Student: A phenylalanine on a helix lies at the heart of this site, on an antitoxin SocA-like Panacea domain-containing protein from Halobacteria.

The target is: MPKIDQINNKKDLAFLLFHYADEVEGKTELQKLIFLLQEETEFKERYPDLEFEFTAYKYGPFSERVFDELEFLLSIGAIEAIDPEEEVDFIRDETDPSDPYAGKRFVVTEKGEKIMNGVNAALDDDLQVEFEEVIDQYTDLSLQELLEYVYKQYPEYTTESEIKEKILG

The starting nanobody, numbered sequentially, is: DVQLVESGGGLVQAGGSLRLSCAASGFTFSEYSMYWGRQAPGKGREWVSGIDYDGSITAYASSVKGRFTISRDNAKNTLYLQMNNLKPEDTALYYCARGRTPGLPGAYWGQGTQVTVSS

Folding the sequences together gives this model.
């Protein structure tokens, strides 16, 4: 049985994202949602040792560590990587043949739900409200709308972007 | 520099056991999930097992579940794989990894240690 009664590792923020989002439409959306949870709630103030460090990269803010946590959630069967029902690939980097997650959608499994419920129960009630509000707000956006928001609100993360003109345009 | 150095491989008879070790340096080992992968001759790389940062959550590929045990010692910066009841199909180069998938940003892999299981 996994330990699910504490918030004490960076993976727990990934569990919390999936708890509220249920599914994530690709690795770019994943990166932006984790980024926004950190920037637009009080999570990093309450759990400063668990903050992912983001840098400006090809599609805006990016953290290599986020992919480490994604892979762990896949390894324990908490989430699955599946093909999308329709193509949503204009933003995704599909030219990297070594990336098995290019163009994939990440969905929560029944096992994942149990783990994620336990992690969420350890999260302070006020942070639970903030997480729900943030995730509900941003999962209503298309990927293009999400990127436009991030680029406008966090322009310091656009300096290495390969798609800035396409997004802001 | 991230370094992962595997050891403990060798030739073993079917039904035997081996314990692999991986010495980690160049990063804060206790903050990362770690993995074992393997590559058999003429085949692609295969994920074998994973373990979270404090060792409380482990996961295994179906082909090794019940026979292999992943563990870690954060005080020694060392990852382990205990392999029991070895089969000829377990013959492979075994890699220690931070990051399950090669080619993703931030993935680091060791050189590997050879395990050969004779029938």
């Amino acid at each position: 049985m996994p330990k699910i009664d504490q918030i004490n590792n960076k993976k727990d923020l990934a569990f919390l994202l999936f708890h509220y989002a249920d599914e994530v439409e690709g690795k770019t959306e994943l990166q932006k949602l984790i980024f926004l949870l950190q920037e637009e709630t009080e999570f990093k103030e309450r759990y400063p040792d668990l903050e992912f460090e983001f840098t400006a990269y090809k599609y805006g803010p990016f953290s290599e560590r986020v992919f480490d946590e994604l892979e762990f959630l896949l390894s324990i069967g908490a989430i699955e990587a599946i093909d999308p029902e329709e193509e949503v690939d204009f933003i995704r980097d599909e030219t990297d043949p070594s990336d098995p997650y290019a163009g994939k959608r990440f969905v929560v499994t029944e096992k994942g739900e149990k783990i994620m419920n336990g992690v969420n129960a350890a999260l302070d009630d006020d942070l639970q409200v903030e997480f729900e509000e943030v995730i509900d707000q941003y999962t209503d956006l298309s990927l293009q709308e999400l990127l436009e928001y991030v680029y406008k609100q966090y322009p310091e993360y656009t300096t290495e972007s390969e798609i800035k003109e396409k997004i802001l345009g | 520099d991230v370094q992962l150095v595997e050891s403990g491989g060798g030739l073993v008879q079917a039904g035997g056991s081996l314990r692999l070790s991986c010495a980690a340096s160049g990063f804060t080992f206790s903050e990362y999930s770690m993995y074992w992968g393997r590559q058999a001759p003429g085949k692609g790389r295969e994920w074998v097992s994973g373990i979270d940062y404090d060792g409380s959550i482990t996961a295994y590929a179906s082909s090794v579940k019940g026979r292999f045990t992943i563990s870690r010692d954060n005080a020694k910066n060392t990852l382990y794989l205990q392999m029991n009841n070895l089969k000829p199909e377990d013959t492979a180069l075994y890699y220690c990894a931070r990051g399950r998938t090669p080619g993703l940003p931030g993935a680091y892999w060791g050189q590997g240690t050879q395990v050969t299981v004779s029938s």

Tutor: That is target F72, which meets binder S33, Y35, D52 and I57. Every structure and outcome here comes from prediction, not from an assay. Each variant edits the parent, the best design so far.

Student: Binder Y35 also hydrogen-bonds to F72's backbone, and Y53 rests on target N9. Is Y35N+Y53N worth keeping?

Tutor: No, predicted binding declines sharply. No reliable pose emerges, and losing either ring could be responsible.

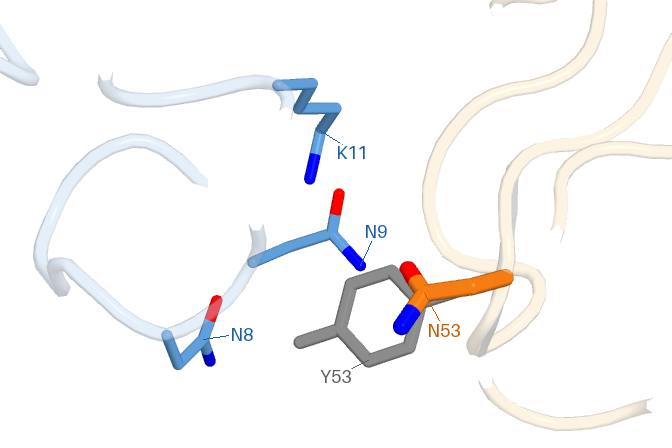
Y53N is overlaid on the parent's pose, old side chain gray and new orange, with target N8, N9 and K11 blue. Only one of the repeated predictions is pictured each time, with dashes for its possible hydrogen bonds; the discussion ignores those that don't recur across predictions.

Student: In CDR2, S56 grazes target M1, and I57 touches target P2, F72 and I76. Would S56Y+I57L give a better binder?

Tutor: Yes, a better one in prediction, and it becomes the parent. Y56 lies along target P2, K3 and I4, while L57 meets target F15 and F72. Either may bury more nonpolar surface.

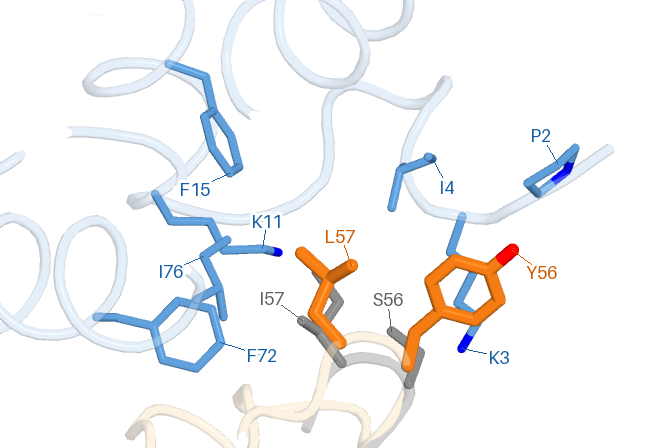
S56Y+I57L is shown with target P2, K3, I4, F15 and F72.

Student: Y53 now contacts target N8 and N9, and T58 skims target I76. What's the outcome of Y53L+T58V?

Tutor: A large predicted reduction, with no dependable pose. Leucine cannot keep tyrosine's hydrogen bond to N8, which may contribute.

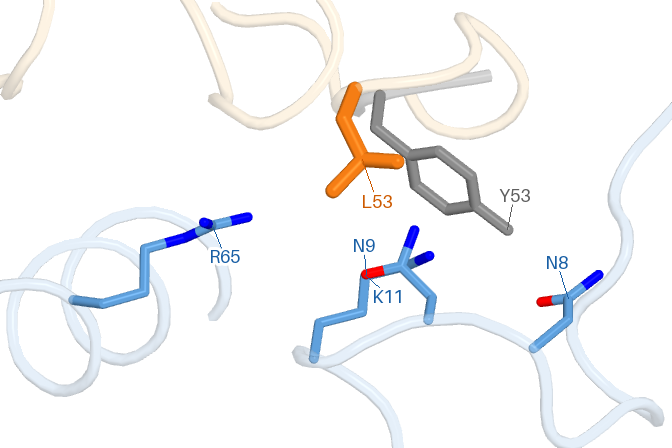
Y53L is shown near target N8, N9 and K11.

Student: Is T58L+R100I worth adopting? T58 hardly reaches target I76, while R100 in CDR3 hydrogen-bonds to target S75 and, through its backbone, E71.

Tutor: No, modelled binding declines. The placement is uncertain, so contacts cannot explain why.

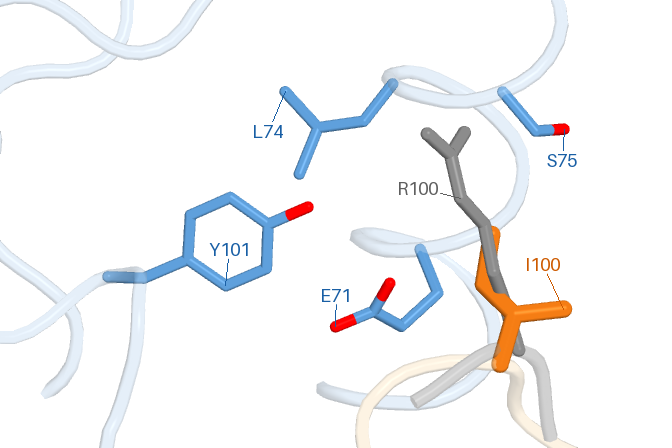
R100I appears beside target E71 and S75.

Student: L57 sits against target F15 and F72, and A59 against target S75 and I76. Would L57M+A59L bind better?

Tutor: No, it is predicted to be far worse, with no settled pose. Perhaps leucine crowds the helix where alanine fits.

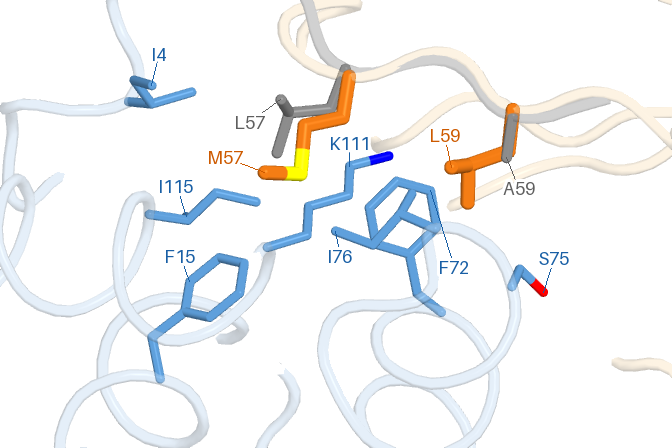
L57M+A59L is overlaid on the parent's pose near target F15, F72, S75 and I76.

Student: Y32 in CDR1 leans on target R65, and R100 holds target E71 and S75. What comes of Y32R+R100F?

Tutor: A predicted improvement, and both edits carry forward. R32 forms a salt bridge with target D68, plausibly outweighing repulsion from R65. F100 loses the S75 bond but keeps the backbone bond to E71. Neither edit can take sole credit.

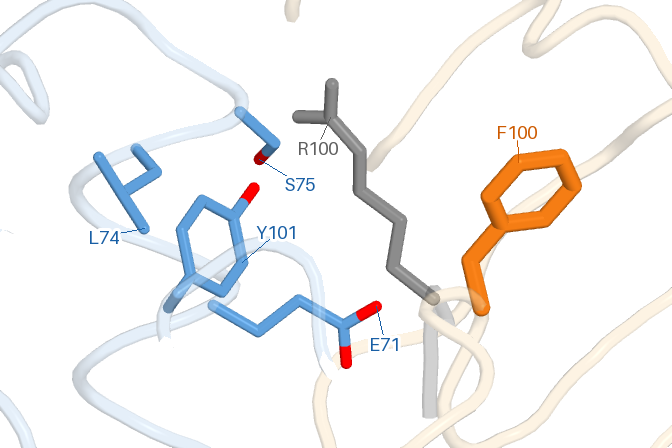
R100F is drawn with target E71, L74 and S75.

Student: S33 touches target F72, and F100 has that backbone bond. Is S33T+F100N worth keeping?

Tutor: No, computed binding falls steeply, leaving no trustworthy pose. Asparagine could still bond through its backbone, so the cause is unclear.

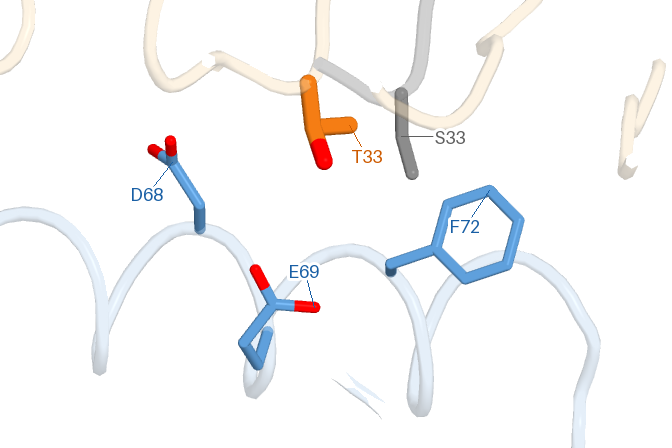
S33T is shown beside target D68, E69 and F72.

Student: D52 touches target F72 and pairs with target K11, while Y53 bonds to target N9. Would ordering D52I+Y53L get me a better binder?

Tutor: No, a much worse one is expected, and its pose is unresolved. Hydrophobic replacements probably leave K11 and N9 without polar partners.

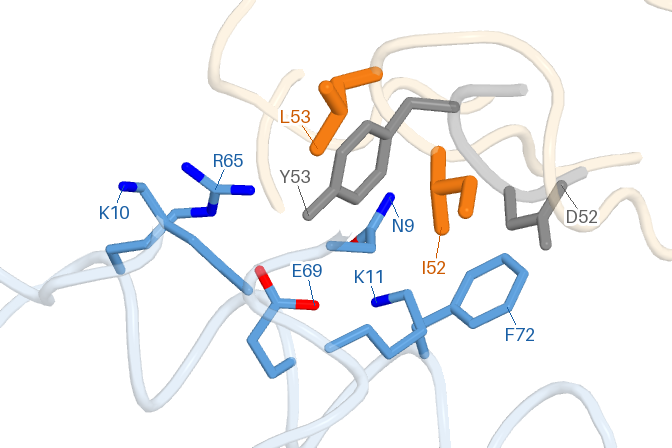
D52I+Y53L appears with target N9, K11 and F72.

Student: Y56 covers target P2 and K3, G103 brushes target S98 and D99, and L104 meets target F67 and Y101. How does Y56L+G103K+L104I fare?

Tutor: Predicted binding is reduced. K103 settles against S98 and D99 and I104 keeps both partners, but L56 retains only P2. Losing the ring's reach may matter.

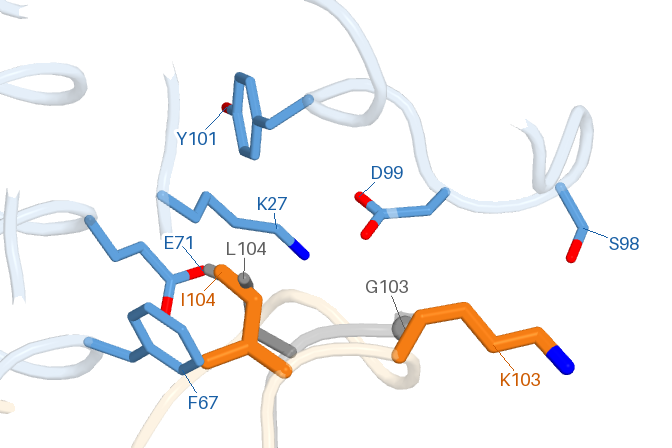
G103K+L104I is shown with target F67, S98, D99 and Y101.

Student: G99 scarcely contacts target E71, and P102 only skirts target S98 to P100. Is G99S+P102F worth adopting?

Tutor: Not especially; modelled binding barely changes, so the parent stays. S99 bonds to E71, and F102 meets target F67, L70, E71 and Y101. Binder P105 loses target E64 and F67, however, possibly cancelling the gain.

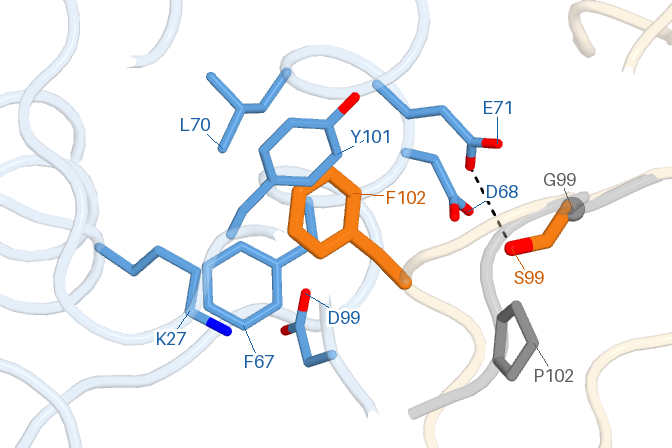
G99S+P102F is shown near target F67, L70, E71 and Y101, with the parent overlaid on the new pose.

Student: Y35 lies against target E71 and F72, and I51 just reaches F72. Would Y35D+I51T be a better binder?

Tutor: No, a far worse one by prediction, without a convincing pose. Aspartate removes the ring and may be repelled by target D68 and E71.

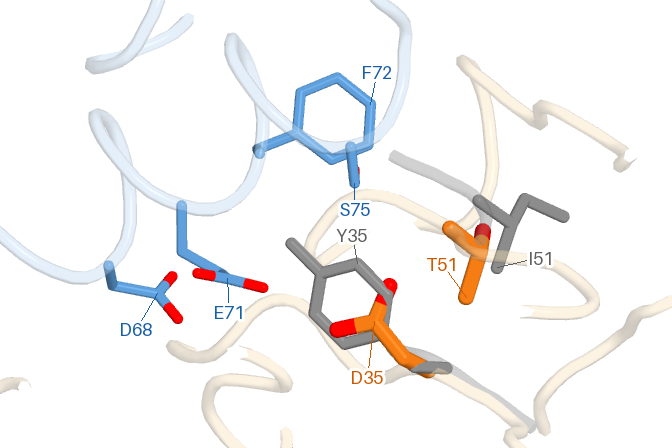
Y35D+I51T is drawn with target D68, E71 and F72.

Student: R32 pairs with target D68, P102 skirts the loop around target D99, and P105 touches target E64 and F67. What's the outcome of R32Q+P102N+P105E?

Tutor: A large computed reduction, with uncertain placement. Losing the salt bridge and bringing an acid near E64 could both hurt.

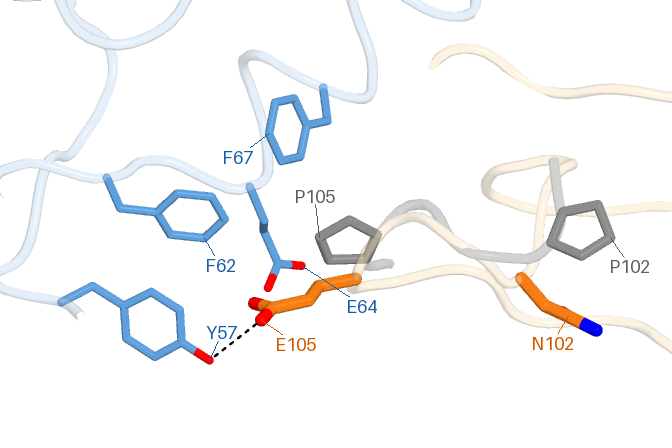
P102N+P105E is shown with target F62, E64 and F67.

Student: D54 grazes target N8, and L104 rests on target F67 and Y101. Should I keep D54N+L104Y?

Tutor: No, predicted binding declines. N54 bonds to target N8 and N9, and Y104 to F67's backbone. Binder Y35 loses target E71 and P105 loses target E64, so the new bonds may come at their neighbours' expense.

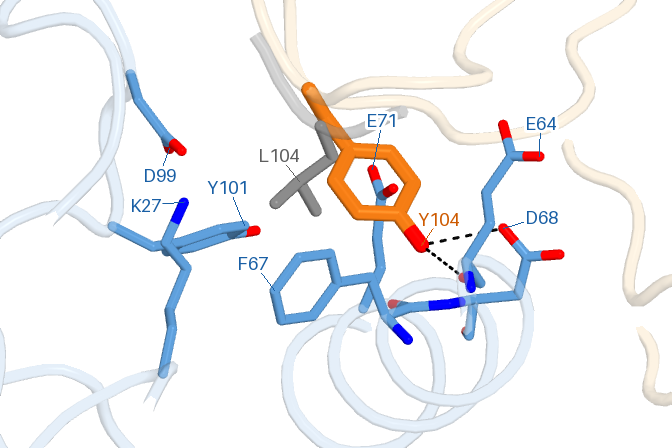
L104Y appears beside target F67, E71 and Y101.

Student: Y53 bonds to target N9, while G99 and P102 hardly touch the target. Would Y53E+G99S+P102Y give a better binder?

Tutor: Yes, a better one is predicted, and it becomes the parent. E53 forms a salt bridge with target K11 despite nearby target E69. S99 bonds to target E71, and Y102 lies against target F67 and E71. Since the similar G99S+P102F is neutral, the bridge is a plausible cause, though no variant isolates it.

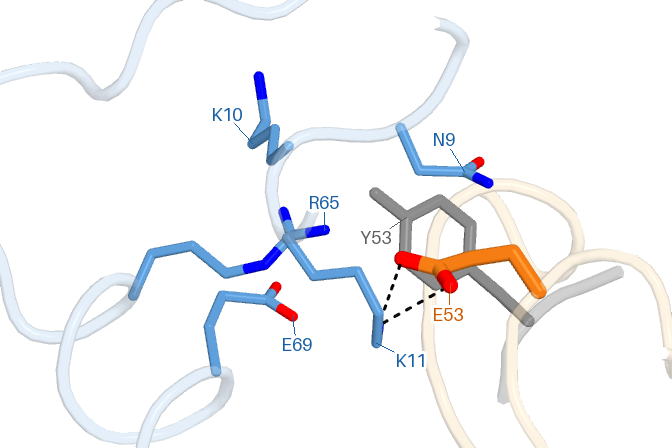
Y53E is shown with target N9, K11 and E69.

Student: S33 now contacts target K11 and F72, D54 bonds to target N8 and N9, and Y56 covers target K3 and I4. What does S33I+D54L+Y56K do?

Tutor: It reduces modelled binding. I33 meets target D68, E69 and F72 but drops the hydrogen bond to K11, and L54 and K56 make little contact. The hold on the target's N-terminal stretch probably loosens.

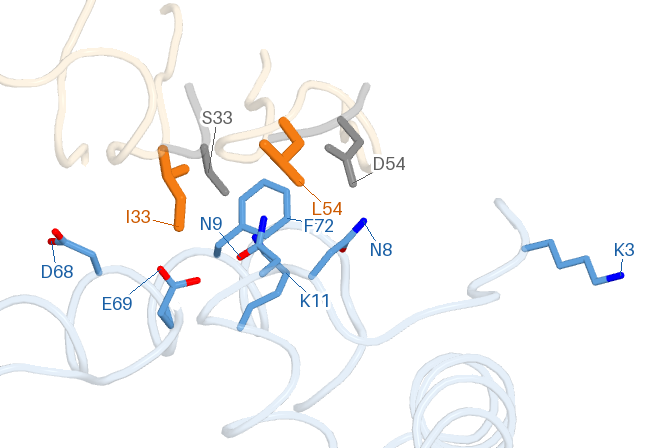
S33I+D54L is drawn with target N8, N9, K11 and F72.

Student: L57 meets target F15 and F72; T101, target E71, P100 and Y101; and Y102, target F67 and E71. Is L57F+T101S+Y102L worth keeping?

Tutor: No, expected binding drops greatly. F57 trades F15 for target I76 and I115, S101 loses packing against E71 and P100, and L102 keeps only F67. Both loops may fit less snugly.

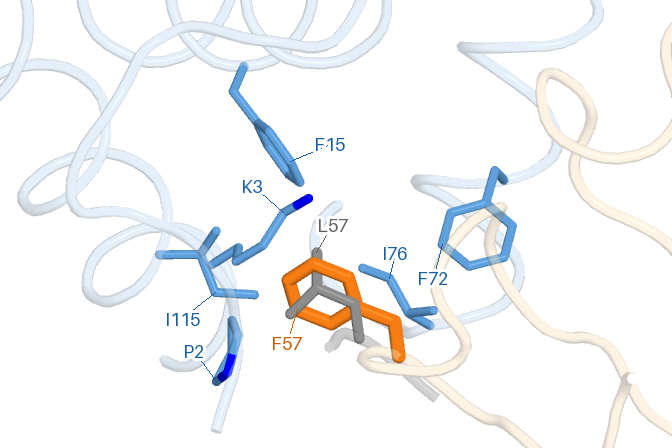
L57F is shown among target F15, F72, I76 and I115.

Student: E31's backbone bonds to target R65, and Y35 holds target F72. Would E31M+Y35R bind better?

Tutor: No, worse in prediction. M31 keeps the backbone bond, while R35 leaves F72 for target D68's backbone and a salt bridge with target E71. Those apparently cannot replace the ring, though E31M may contribute.

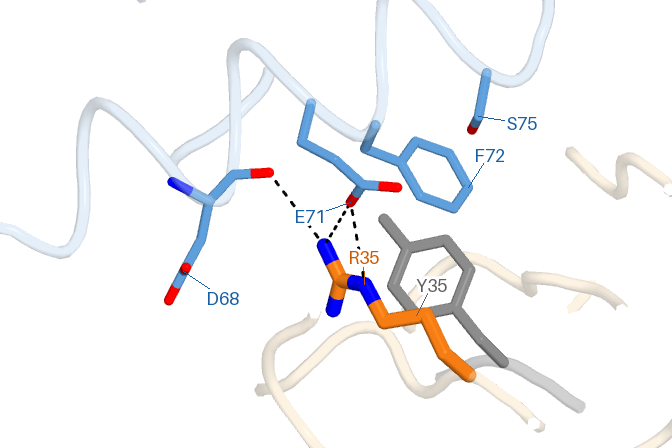
Y35R appears with target D68, E71 and F72.

Student: E53 pairs with target K11, and S99 bonds to target E71. What's the outcome of E53D+S99I?

Tutor: A predicted reduction. D53 keeps the bridge, but I99 presses against target D68 and E71 without a hydrogen bond. Binder S33 and D54 each lose a bond too, suggesting a weaker polar network.

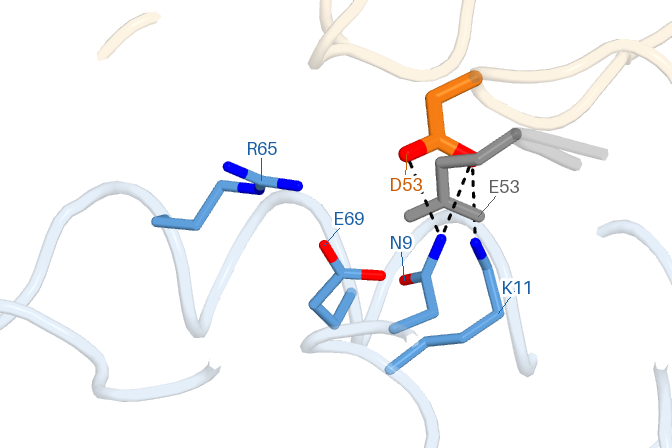
E53D is shown near target N9, K11 and E69.

Student: Which design is best overall?

Tutor: The one carrying Y32R+Y53E+S56Y+I57L+G99S+R100F+P102Y. It is predicted to bind far better than the start, with moderate confidence in its interface.

Its sequence is: DVQLVESGGGLVQAGGSLRLSCAASGFTFSERSMYWGRQAPGKGREWVSGIDEDGYLTAYASSVKGRFTISRDNAKNTLYLQMNNLKPEDTALYYCARSFTYGLPGAYWGQGTQVTVSS

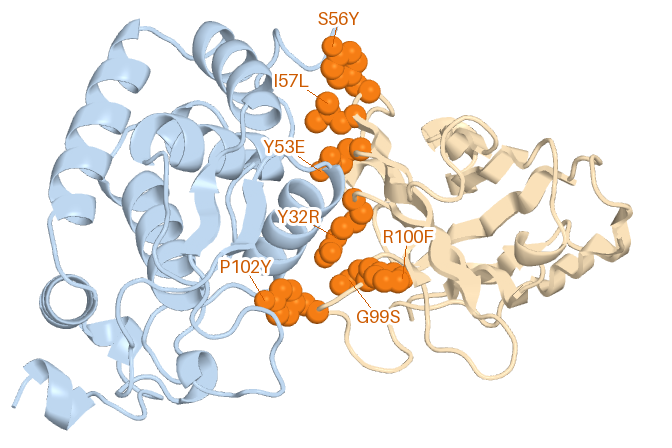
The final complex shows the target pale blue, the binder pale orange and the changed side chains as orange spheres.

Student: What does this target want from a binder?

Tutor: The predictions favor close packing around target F72, with tyrosine at binder 35, leucine at 57, and small residues at 33 and 59. They favor acids at binder 52 and 53 near target K11, arginine at 32 facing target D68, and tyrosine at 56 along the target's N-terminus. In CDR3, they favor holding target E71 through S99, the backbones of 100 and 101, and the ring of Y102.

Because the edits come in groups, each preference is an inference. The predictions argue against trading binder Y35 for a charged or small polar residue, putting aliphatic side chains at 52 to 54, and adding contacts that displace existing ones.